User: My target is an archaeal polyketide cyclase, possibly just one domain of it, and my binder is a nanobody.

Target: MPKLERTIDIAASQDKVWQIIDDDDNYPKWNIVVNEVTKLGEGNYFFKTNVGDITSTRIETNAPESLAATQEGSPMTSLGYILKPKGDIIEATIWTEFDDANQETILGIAGEMLLKSLKKYAEHLESGGNPDEFNKK

Starting nanobody: EVQLVESGGGVVQPGGSLRLSCAASGFTSPDDAVIWYRQAAGIERELIATILLQVYIRYVDSVKGRFTISRDNSENTMYLQMNSLRAEDTGLYYCARGAFRYGGPDYWGQGTLVTVSS

Folding the sequences together gives this model.
């Protein structure tokens, strides 16, 4: 199964970035592709997204370092985040496994987009920004 | 069915500018990936610029700072503004469009030729 990853530097604390990625119920606030969320059970979420409906099942949670989920209905069949301290900032990695190797280029760009979405919100909160004033677009 | 028509190609001197247009006819989704490719003779087609979800714009390093992708807010037309053109920018330029969910554009234009030469 093909796999790719992308990395970005985020000027925010590890705990703040962790709280964002670990809180699936709040994904519509910041995640550029997620429009609505419904909790189906512990670690099990239904997302309405710009790229179709996705059922997410959390398969790994290693707070505050990494998490992973499977994604039914997505070309990204699994997706995870890895957070590493890098001095005063955080290095965030998104990785994904996907079915169709021909999609690698566009899914890599989508992964970059998701990381920029996370970075924008995390830095907004780190600067003291009001979550209710955030425009994820 | 969507049809894409590129225009605006031509012959230009190094350092010059061109603006390419990509007009779509038929039904399109606002969430389509819109992608500019180029292909020089004997080389594989290269993705050079894209817009995802109307807001995320990405360029390859070789064109970053020189090329700008944009969208007409009143028509279903995409643009590629090309500045500071170099001989290596010579090639056939296509736009492509489709759901990025399934990895590839569903629709392709026939291309417009850009020649950068003195």

Where is the site?

Model: It centres on a helical surface of the target bearing I106, I109, E112 and M113, flanked by loops carrying N50, V51 and P75. All structures and outcomes here are computed predictions, untested by experiment. Numbering is sequential along each chain, with no antibody scheme.

User: The first trial is G98Q, at a CDR3 glycine with no steady target contact. Good or bad for binding?

Model: Good, by prediction, so it becomes the incumbent, the design to beat. Q98 rests against target I106, as does binder A33, and hydrogen bonds appear elsewhere to target Q103 and K116. The side chain probably fills a gap.

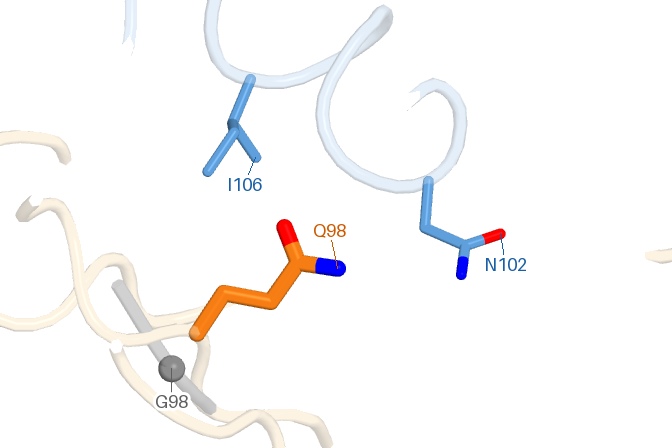
G98Q beside target N102 and I106, with the old residue gray, the new orange and the target's blue. Here and below, any dashes link polar atoms that lie close in one sampled model; a bond that most other predictions lack is treated as absent in the text.

User: Binder A33 touches target I106, L52 touches target I109 and A110, and R101 touches target V51. Is binding diminished in the A33M, L52Y, R101V variant?

Model: Yes, predicted binding is greatly diminished, and the incumbent stays. No reliable pose emerges, so contacts cannot identify the responsible substitution.

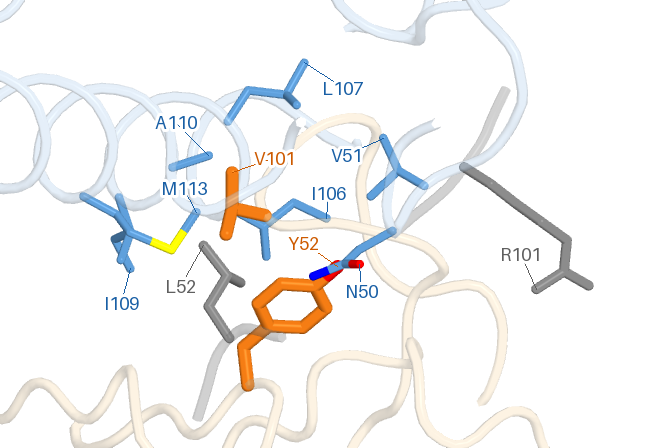
L52Y and R101V laid onto the earlier pose, near target V51, I109 and A110.

User: In CDR2, Y56 lies against target I109 and M113 and hydrogen-bonds to E112 and K116, while R58 touches target I109 and salt-bridges E112. Can you tell me whether Y56H with R58K damages the interface?

Model: Yes, binding is expected to suffer, so the pair is dropped. K58 keeps the salt bridge, but H56 touches only target M113, making histidine the likelier cause.

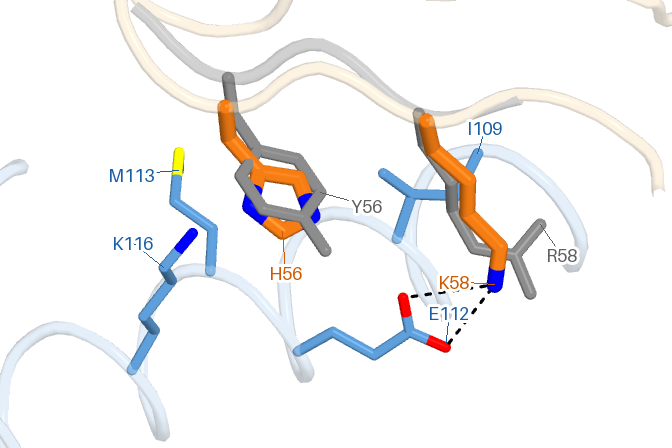
Y56H and R58K with target I109, E112, M113 and K116.

User: Binder L52 and Y56 share target I109, and Y102 touches target G73 and S74. Does L52Y with Y56F and Y102L enhance affinity over the incumbent?

Model: No, modelled affinity falls sharply, and the set is discarded. The nanobody sits differently: Y52 meets target V33 and N50, F56 shifts toward target I32 and V33, and L102 reaches target N35 and E36. Both trials containing L52Y disturb the pose, suggesting crowding, though neither isolates it.

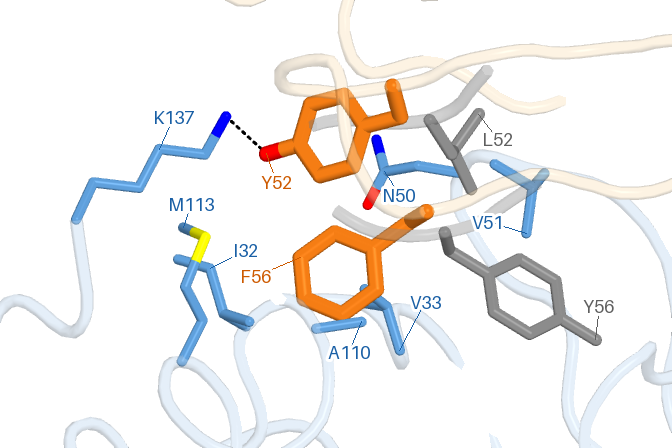
Y56F and L52Y near target I32, V33, N50 and M113, with the old binder laid onto the new pose.

User: F100 in CDR3 contacts target V51, I106, L107 and A110. Is F100L good or bad for binding?

Model: Good in the prediction, and it is carried forward. Leucine keeps only target V51 and I106, while binder Y102 gains a hydrogen bond to target D99. A smaller hydrophobe may let the loop settle better.

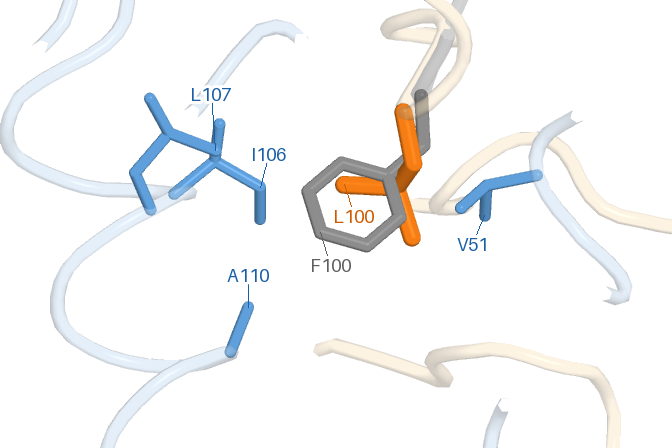
F100L with target V51, I106, L107 and A110.

User: L53 in CDR2 nestles against target V33, N50 and M113. Does L53Y diminish binding?

Model: Yes, computed binding drops steeply, so leucine stays. Tyrosine adds target V51, but binder Y102 loses target S74 and P75. The ring may push CDR3 out of place.

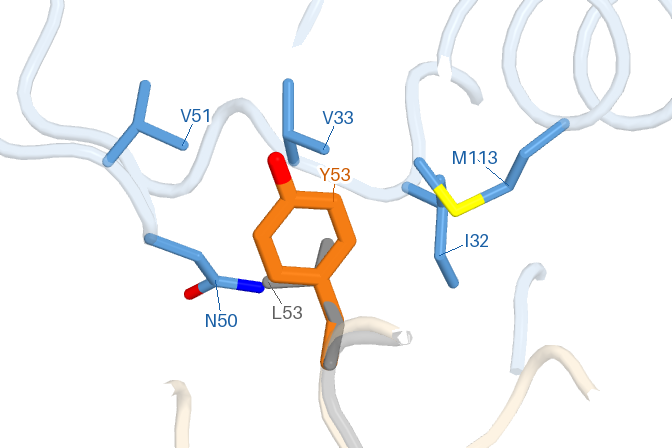
L53Y with target V33, N50, V51 and M113.

User: T50 in CDR2 touches target I109. Would T50F damage the interface?

Model: Yes, binding is predicted to suffer badly, and threonine remains. F50 still touches target I109, but binder L47 and R58 no longer do, as though the ring shoulders them away.

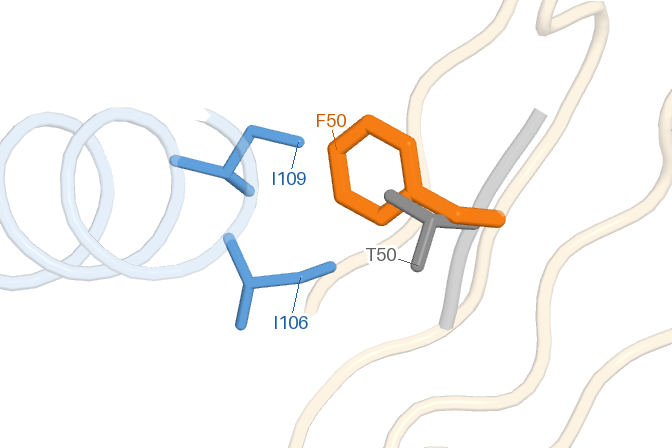
T50F with target I106 and I109.

User: Binder T50, Y56 and R58 all meet target I109. Does the T50A, Y56R, R58K variant show enhanced affinity?

Model: No, predicted affinity is diminished, and the incumbent stands. A50 loses steady contact, binder L53 and V55 shed contacts, and K58 keeps the salt bridge. R56 leaves target I109, hydrogen-bonds to the target K136 backbone and approaches target K120. Lost packing and charge repulsion could both contribute.

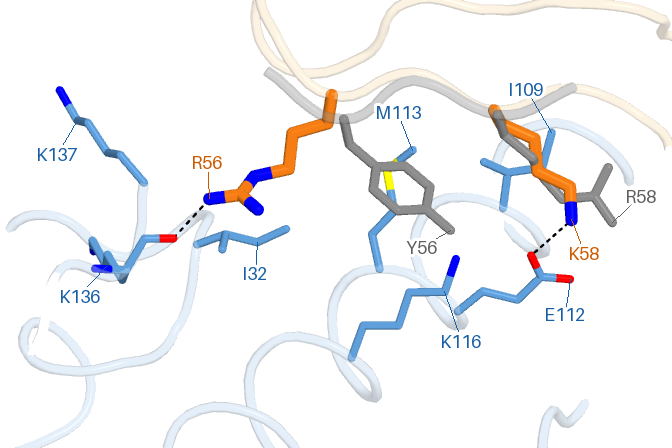
Y56R and R58K with target I32, I109, E112, M113 and K136.

User: Binder R58 pairs with target E112, Q98 grazes target N102 and I106, and Y102 covers target G73 to P75 while bonding to D99. Good or bad: R58S, Q98D and Y102I?

Model: Bad for modelled binding, so none is kept. S58 loses the salt bridge, D98 skims target Q103 and I106, and I102 retains only target P75. The missing polar contacts may explain it, but the effects cannot be separated.

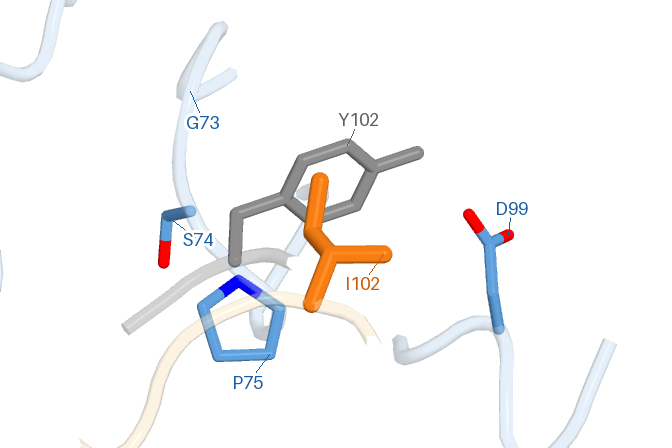
Y102I with target G73, S74, P75 and D99.

User: Binder T50 rests on target I109, and R101 on target V51. Is binding diminished by T50L with R101F?

Model: Yes, severely in the prediction, and both are dropped. Each keeps its partner, but binder A33 loses target I106 and V55 loses target I32. Bulk at binder position 50 is again suspect, though R101F may contribute.

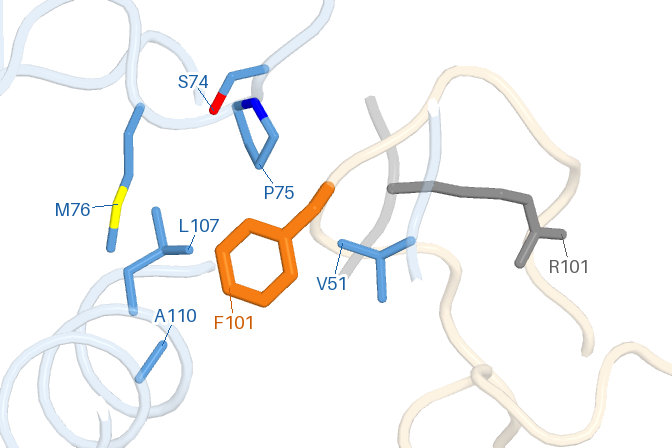
R101F with target V51, S74, P75 and L107.

User: D31 in CDR1 touches target N50, R58 pairs with target E112, and the binder's D106 has no steady partner. Do D31N, R58K and D106V damage the interface?

Model: No, they are expected to benefit binding, and all join the incumbent. N31 hydrogen-bonds to the target N50 backbone, K58 preserves the salt bridge, and V106 remains without steady contact. The new bond may help, but no substitution is isolated.

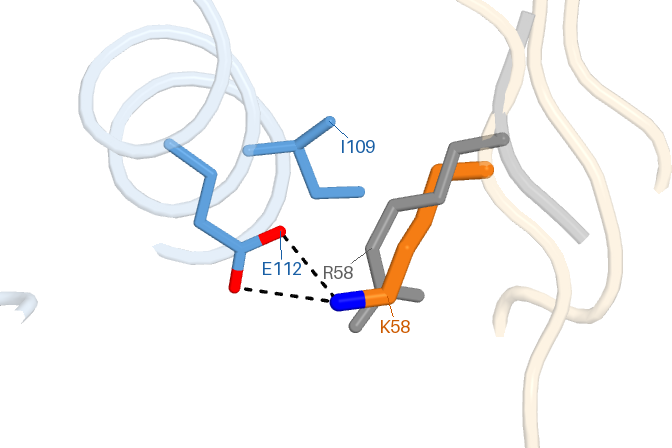
R58K with target I109 and E112.

User: Binder A99 brushes target Q103, and Y102 hydrogen-bonds to target D99. Does A99S with Y102K enhance affinity?

Model: Yes, computed affinity is enhanced, and both are kept. The S99 backbone hydrogen-bonds to target Q103. K102 still lies along target G73, S74 and P75 and now salt-bridges D99. Lysine plausibly offers both reach and complementary charge, though serine may share the credit.

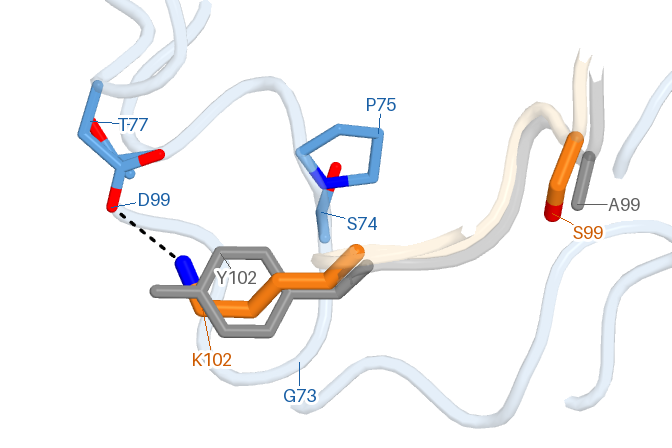
Y102K and A99S with target G73, S74, P75 and D99.

User: I35 in CDR1 only just reaches target I106. Is I35V good or bad?

Model: Neither: predicted binding is about the same, so isoleucine stays. Valine makes similarly faint contact, suggesting a peripheral position.

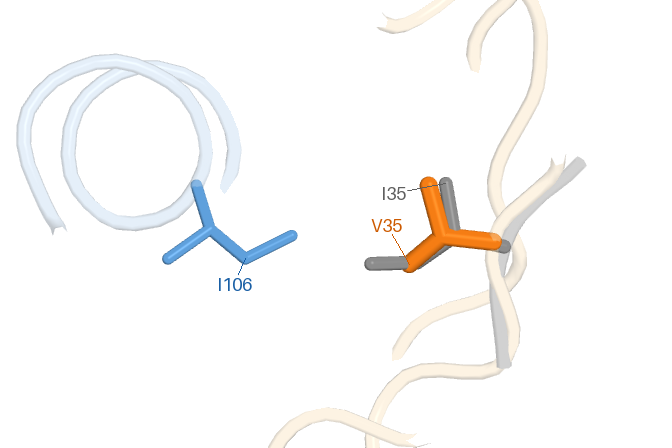
I35V with target I106.

User: Binder Y56 now lies across target I109, E112, M113 and K116. Is binding diminished with Y56F alone?

Model: No, it is undiminished in the model, though the incumbent keeps tyrosine. Phenylalanine touches the same residues, so the ring probably matters more than the hydroxyl.

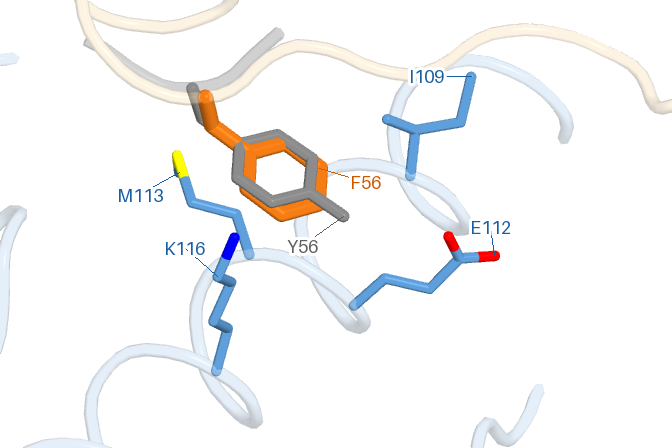
Y56F with target I109, E112, M113 and K116.

User: Binder L100 sits against target V51 and I106. Can you tell me whether L100W damages the interface?

Model: Yes, predicted binding suffers, and leucine stays. Tryptophan adds target L107 and A110 and a backbone hydrogen bond to Q103, but binder R101 loses target V51 and K102 loses target G73. As with phenylalanine, broader contact seems to come at the neighbours' expense.

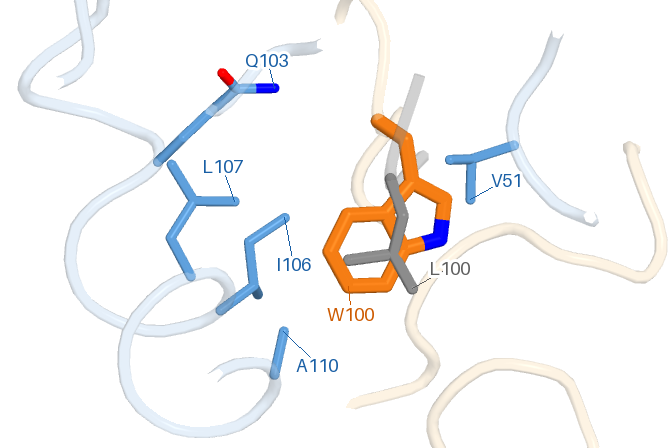
L100W with target V51, Q103, I106, L107 and A110.

User: Which design is best overall, and what does this target want?

Model: The best carries D31N, R58K, G98Q, A99S, F100L, Y102K and D106V. It is predicted to bind far better than the start, with a confidently modelled interface.

Best design: EVQLVESGGGVVQPGGSLRLSCAASGFTSPNDAVIWYRQAAGIERELIATILLQVYIKYVDSVKGRFTISRDNSENTMYLQMNSLRAEDTGLYYCARQSLRKGGPVYWGQGTLVTVSS

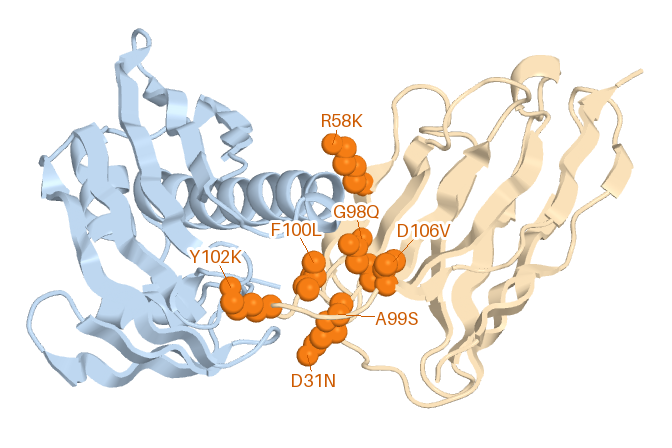
The whole final complex, with the target pale blue, the binder pale orange and side chains that differ from the start as orange spheres.

The predictions favor covering the target's hydrophobic helix face, I106, I109 and M113, with moderately sized binder side chains: threonine at 50, leucines at 52, 53 and 100, and glutamine rather than glycine at 98. Binder position 56 suits tyrosine or phenylalanine.

Around that patch, they favor positive charges at binder 58 and 102, facing target E112 and D99, and hydrogen bonds from N31 and the S99 backbone to target N50 and Q103, although this evidence comes from combined substitutions.

They disfavor large rings at binder 50, 53 and 100 and, less certainly, tyrosine at 52 or histidine or arginine at 56. A side chain that touches more of the target can still lower predicted binding when its neighbours lose their hold.